# Substitutions in a minibinder against ribonuclease VapC

The target is ribonuclease VapC from *Streptomyces*.

Target sequence: MKRHLFAVADTSVLLAVYNRKDHHHETSVHALSLVDRIVVSPMVLAELDYHLTRKISGRAAADALASMRAWAGTNRLTLASVGWPLLAEAERLMRRYADQDAIGITDAVNAALAWTLPQPVVLALDHHYRDVIAPRTATEQPLQVLPAPDRSR

Starting binder sequence: MKREEIEAELEKVREEARKKFADPKNARAARIVEELYEILMNSPDYETDDFEFDFPFLVAFLLLP

Here is the predicted structure of the unmutated complex.
């Protein structure tokens, strides 16, 4: 499997990584191992906090954040800057699919971030990144989604 | 994993990190690993019917190439 310098990490893959009982745990851990540095938006952090607090506790959510801070401090994670130029791109994506298979702001931001990378790699389990979100221009590369989908799907 | 197994794996990864970051230029990274190690060693297991926190991986990811 080819290694990548950067990939945007979605909430779904990160939740799976934190949870040894997740059906996708091993494939998600493997996907992270193929990336030198994951790019994480503040929206993803907020979703992780929400889900871990509900599933376990606020303390578990804080420990997950501490692990991410450590990953950032050792250059395995970049906390993305999300300003209005990026949010304008996210809004365009949300409008593009609003009447059919709507995507949320977190997914739209992740896609827009991925298209700023040398290769537009996204770590996600959600089908929207592969099946719905298309390149914004004729020359833009499609999102490259890891891990690969399960054959039984 | 039982708590003893979690602690053994955390110590193993801590020792690997000490080797990787032994050069003084990596002093900040070495401190970060020690701090994370201490946080996780003092954490509950966080196990529920549907969830088991992967403590060893959280530190091991720092060491992956």
């Amino acid at each position: 499997m080819k290694r990548h310098l950067f990939a945007v990490a979605d909430t779904s893959v990160l939740l799976a990584v934190y949870n040894r009982k997740d059906h996708h745990h091993e494939t998600s851990v493997h996907a992270l191992s193929l990336v030198d540095r994951i790019v994480v938006s503040p929206m993803v952090l907020a979703e992780l906090d929400y889900h871990l607090t509900r599933k376990i506790s606020g303390r578990a959510a804080a420990d997950a954040l501490a692990s991410m801070r450590a990953w950032a401090g050792t250059n395995r994670l970049t906390l993305a800057s999300v300003g209005w130029p990026l949010l304008a791109e996210a809004e365009r994506l949300m409008r593009r699919y609003a009447d059919q298979d709507a995507i949320g702001i977190t997914d739209a931001v992740n896609a827009a971030l991925a298209w700023t990378l040398p290769q537009p790699v996204v770590l996600a389990l959600d089908h929207h990144y592969r099946d719905v979100i298309a390149p914004r221009t004729a020359t833009e590369q499609p999102l490259q989604v890891l891990p690969a989908p399960d054959r039984s799907r | 994993m039982k708590r003893e197994e979690i602690e053994a794996e955390l110590e193993k990864v801590r020792e690997e990190a000490r080797k990787k970051f032994a050069d003084p230029k990596n002093a900040r990274a070495a401190r970060i690993v020690e701090e994370l190690y201490e946080i996780l060693m003092n954490s509950p297991d966080y196990e529920t019917d549907d969830f088991e926190f992967d403590f060893p991986f959280l530190v091991a990811f720092l060491l992956l190439p």

All structures and binding outcomes described here are computed predictions, and none has been measured.

## L36→Q + D49→W

Relative to the starting sequence, which serves as the first working design, L36→Q + D49→W is predicted to be highly detrimental to binding. Binder L36, in helix 2, originally rests against target S67 and A70, while the backbone of loop residue D49 hydrogen-bonds to target K21. The mutant cannot be placed reliably on the target. A polar glutamine may suit the surface around A70 poorly, or tryptophan may distort the loop, but the two effects cannot be separated. Neither substitution is kept.

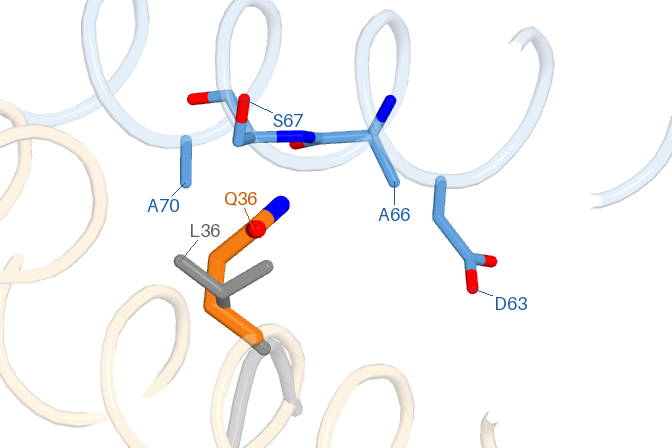
L36→Q overlaid on the earlier pose, with the old side chain in gray, the new one in orange, and target D63, A66, S67 and A70 in blue. Dashes in these pictures mark polar contacts in a single prediction; the discussion ignores those that don't recur across predictions.

## D50→W

The D50→W mutant's predicted affinity for the target decreases sharply. In the working design, this loop residue hydrogen-bonds through its backbone to target N19; with tryptophan, no dependable binding arrangement emerges. A backbone bond does not itself require aspartate, so the small acidic side chain may instead support a loop shape that a bulky ring disrupts. D50 is retained.

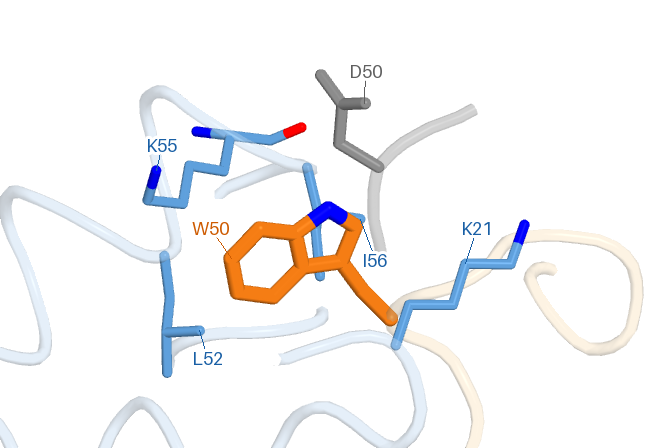
D50→W overlaid on the earlier pose, with target K21, L52, K55 and I56.

## L36→A + N42→Q

The modelled effect of L36→A + N42→Q is to reduce binding relative to the working design. Alanine only grazes target A70 and no longer reaches S67, while Q42, also in helix 2, lacks the backbone hydrogen bond that N42 makes to target R59. Binder E35 gains a salt bridge to target R69, and binder I39 meets target A66, apparently without compensating. Either substitution could be responsible, and both are set aside.

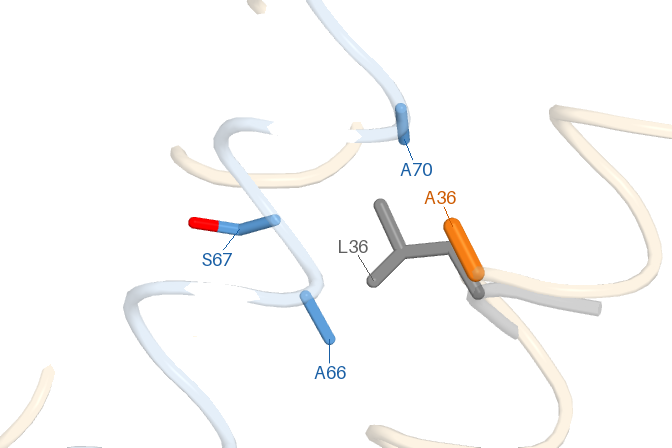
L36→A with target A66, S67 and A70.

## R28→P

For R28→P, the prediction is that the mutant binds about as well as the working design. Proline removes the hydrogen bond from this helix 2 arginine to the backbone of target G73, and binder E47 stops packing against target K21. Both contacts therefore appear dispensable. Proline usually disturbs helices, but may be tolerated this early in one. The working design keeps R28.

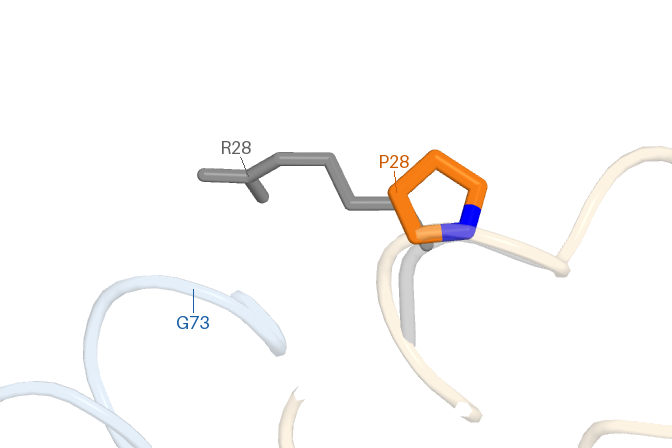
R28→P with target G73.

## A29→K

Against the working design, A29→K is predicted to yield a better binder. Alanine at this helix 2 position scarcely reaches target T74, whereas lysine packs against it. The long aliphatic portion of lysine plausibly supplies surface that a methyl group cannot, with no salt bridge involved. The gain comes despite the loss of packing between binder E47 and target K21, and K29 is carried forward.

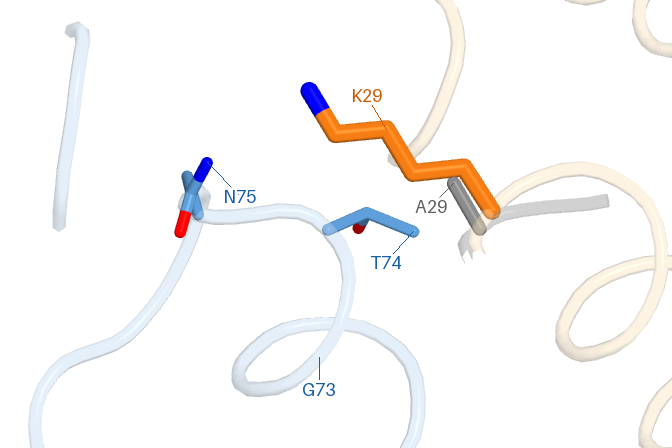
A29→K with target G73, T74 and N75.

## D54→V

When D54→V is introduced into the working design, predicted binding declines steeply. Binder D54, in the loop preceding helix 3, pairs its backbone with that of target Y18, lies against target R20 and H25, and hydrogen-bonds to H25. The mutant has no well-defined position on the target. Valine offers no side-chain hydrogen bond and no negative charge beside R20, which may explain the loss. It is not adopted.

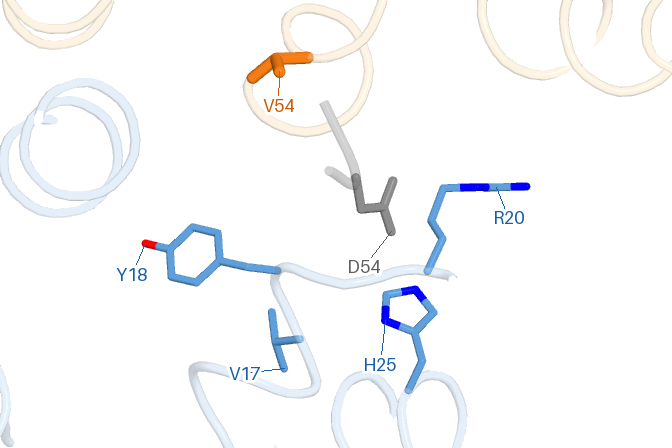
D54→V overlaid on the earlier pose, with target V17, Y18, R20 and H25.

## D54→H

D54→H is expected to be strongly detrimental to binding relative to the working design. The complex is too uncertain to show what replaces the aspartate's contacts with target Y18, R20 and H25. Histidine can form hydrogen bonds yet fares poorly, as valine does, suggesting that the site needs the charge or compact geometry of aspartate. D54 stays.

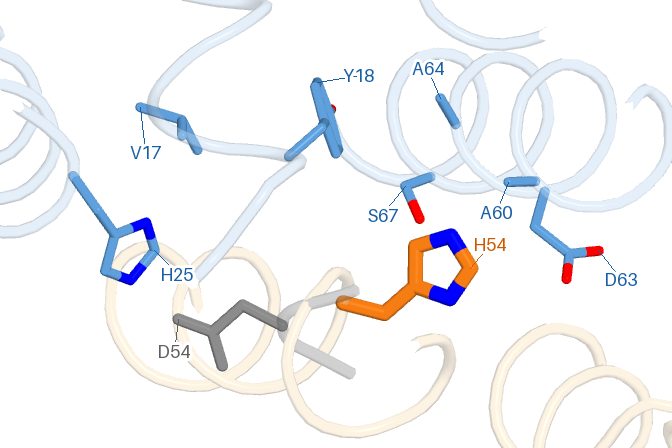
D54→H with target residues including V17, Y18, H25 and D63.

## L36→V

The computed affinity of the L36→V mutant decreases from that of the working design. Valine keeps contact with target A70 but exchanges S67 for A66. Elsewhere, binder I32 leaves target T74 and binder D49 loses its backbone bond to target K21, although binder E35 and E47 gain contacts with target R69 and K21, respectively. Hydrophobicity alone seems insufficient: the shorter, β-branched side chain may seat helix 2 differently. Leucine is retained.

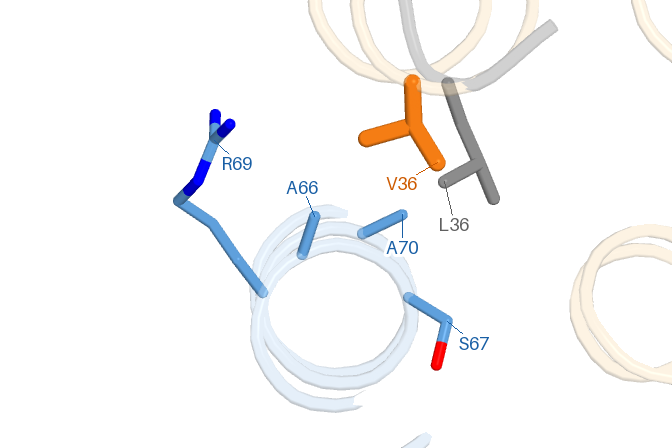
L36→V with target A66, S67, R69 and A70.

## P44→D + L62→W

The predicted effect of P44→D + L62→W on the working design is to reduce binding. Loop residue P44 leans on target R59, but aspartate makes no lasting contact despite its complementary charge. In helix 3, L62 spans target A70, W71 and T74, whereas tryptophan engages only W71. Binder S43 also loses its hydrogen bond to target D63, and binder I32 leaves target T74, while binder E47 regains packing with target K21. A looser loop or an oversized ring could each contribute, and neither substitution is kept.

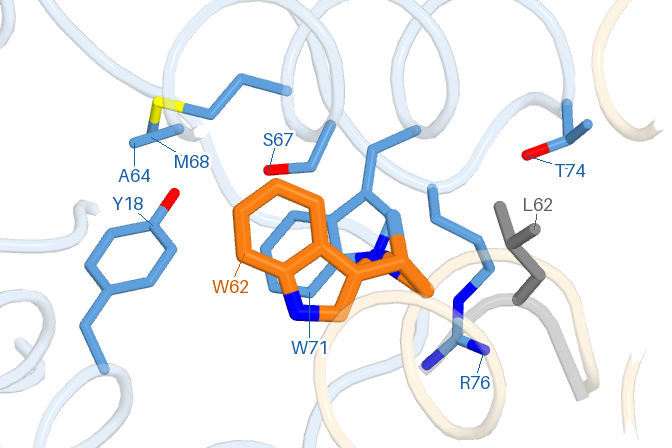
L62→W with target residues including Y18, S67, W71 and T74.

## L36→R + D54→S

For L36→R + D54→S, the prediction is much weaker binding than for the working design. No reliable complex is obtained. Arginine puts a long, charged side chain where leucine meets target S67 and A70, and serine removes the carboxylate beside target R20 and H25. Both binder positions are sensitive when changed alone, so either could account for the result. The working design is unchanged.

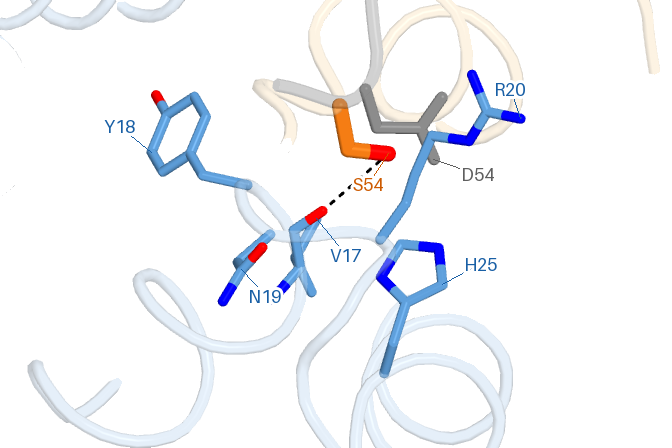
D54→S with target V17, Y18, N19, R20 and H25.

## D50→P + F57→L

Against the working design, D50→P + F57→L is predicted to give a far poorer binder. Its placement on the target is unresolved. Proline constrains the loop backbone where D50 bonds to target N19, and leucine may incompletely fill the hydrophobic patch of target V17, V29 and L32 that F57 covers from helix 3. These explanations cannot be distinguished, and the pair is dropped.

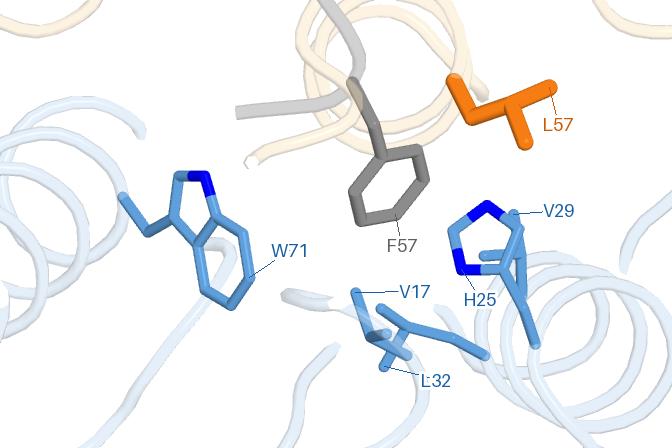
F57→L with target V17, H25, V29, L32 and W71.

## V33→A + L64→E

When V33→A + L64→E is introduced into the working design, modelled binding improves. Binder position 33, in helix 2, has no persistent target contact before or after. In the C-terminal tail, E64 gives up leucine's packing against target S33 but keeps the backbone hydrogen bond to target R76, against which binder P65 now rests. An acidic residue may suit the neighbourhood of this arginine, although no salt bridge appears and an indirect effect of A33 remains possible. Both substitutions are carried forward.

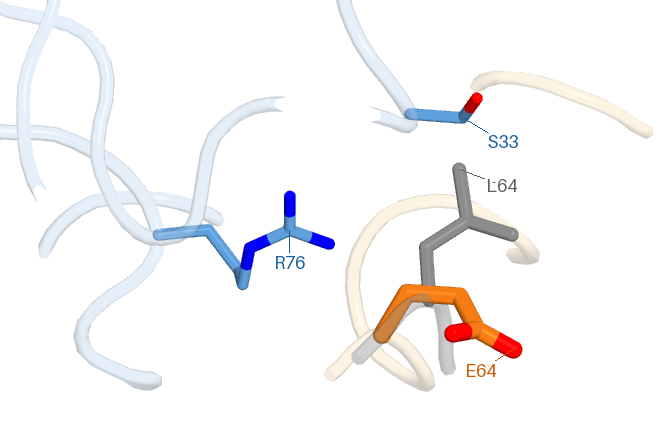
L64→E with target S33 and R76.

## E52→M + E64→L

Relative to the working design, E52→M + E64→L is expected to be severely detrimental to binding. Binder E52, in the long loop, makes backbone hydrogen bonds to target N19 and R20, lies against R20 and K21, and forms a salt bridge with R20. The mutant settles into no clear binding mode. Because L64 is compatible with a defined complex in earlier designs, losing the charge at position 52 is the likelier cause, though it is not tested alone. Both glutamates stay.

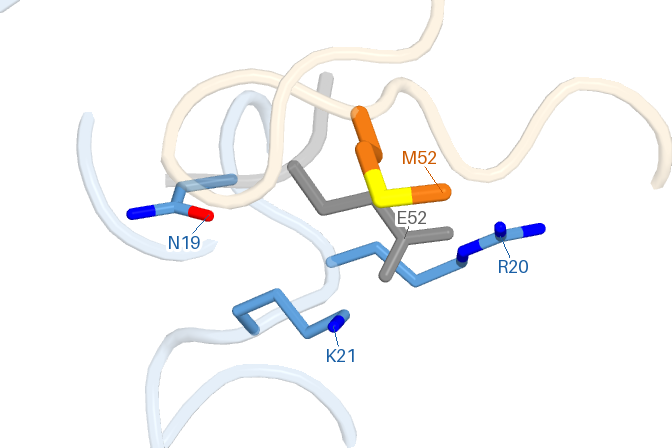
E52→M with target N19, R20 and K21.

## F61→E

The F61→E mutant's predicted affinity falls far below that of the working design. From helix 3, F61 nestles against target L32, W71 and R76, and its backbone hydrogen-bonds to R76. Glutamate yields no trustworthy complex. Even with an arginine nearby, replacing an aromatic ring with a charge in this largely nonpolar site is probably costly. F61 is retained.

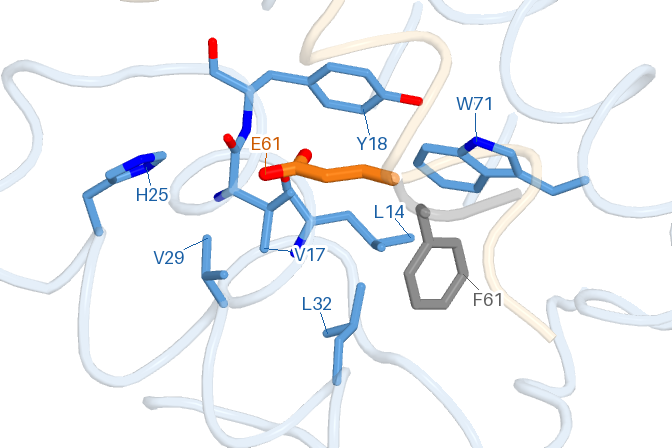
F61→E overlaid on the earlier pose, with target residues including V29, L32 and W71.

## L40→F + L63→I

The computed effect of L40→F + L63→I is to improve binding over the working design. In helix 2, L40 only brushes target D63, and phenylalanine extends this light contact to S67. In the tail, I63 makes a backbone hydrogen bond to target R76, where L63 has no stable contact. Binder F53 gains packing against target D63, while binder D49, F57 and L58 lose contacts with target K21, W71 and S67, respectively. This mixed exchange does not clearly explain the gain or assign it to either substitution. Both are carried forward.

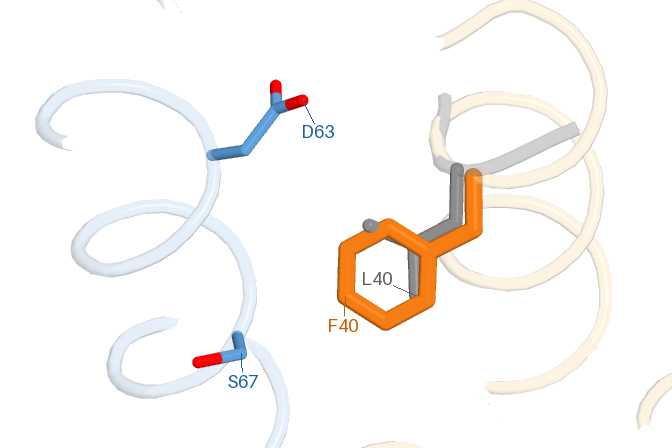
L40→F with target D63 and S67.

## K29→R + Y46→M

For K29→R + Y46→M, the prediction is that the mutant binds far less well than the working design. Arginine preserves lysine's packing against target T74. Loop residue Y46, however, covers target I56, R59, A60 and D63 and hydrogen-bonds to D63, and methionine sustains none of these interactions. Renewed packing of binder E47 against target K21 appears to offer little compensation. The contacts point to loss of the tyrosine, although the pairing prevents a firm attribution. Neither substitution is kept.

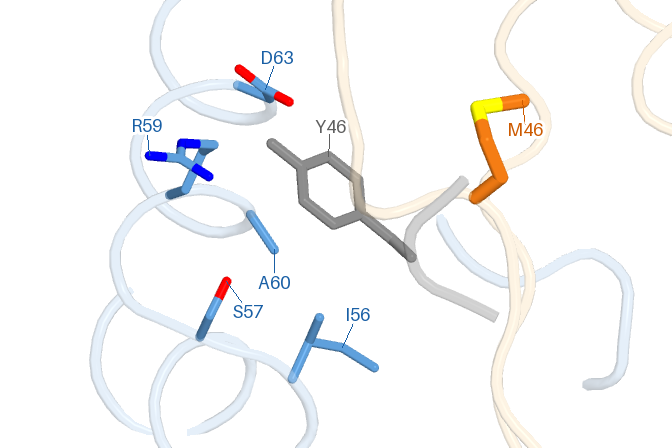
Y46→M with target I56, S57, R59, A60 and D63.

## A29→K + V33→A + L40→F + L63→I + L64→E

The best design of the series combines these five substitutions. It has a confidently modelled interface and is predicted to bind far better than the starting design.

Final binder sequence: MKREEIEAELEKVREEARKKFADPKNARKARIAEELYEIFMNSPDYETDDFEFDFPFLVAFLIEP

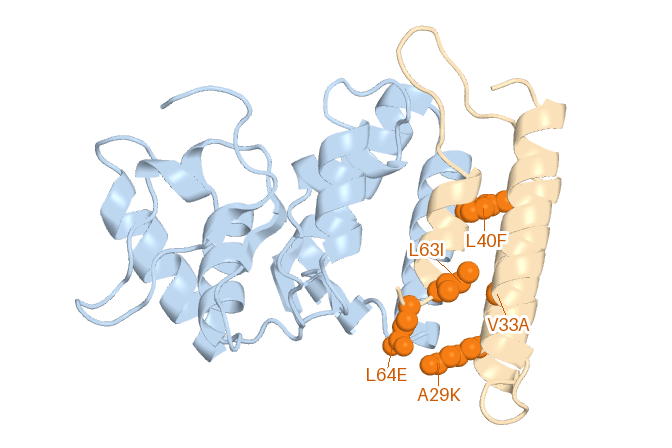
The whole final complex, with the target in pale blue, the binder in pale orange, and side chains that differ from the start as orange spheres.

The predictions favor a binder whose acidic loop follows target Y18 to K21 through backbone hydrogen bonds, with aspartate at binder positions 50 and 54 and probably glutamate at 52. They also favor nonpolar packing against the target's helices: leucine at binder position 36 and phenylalanine at 61, with Y46, F57 and L62 supported less directly by paired substitutions. Binder F51 and F53 lie against target Y18 but remain untested.

The predicted gains lie around this core, in a lysine at position 29 long enough to reach target T74 and in the pairs A33 with E64 and F40 with I63, while R28 appears replaceable. The predictions disfavor a bulky ring at binder position 50, removing the carboxylate at 54, shortening the leucine at 36, and placing an acidic side chain in the hydrophobic site of 61.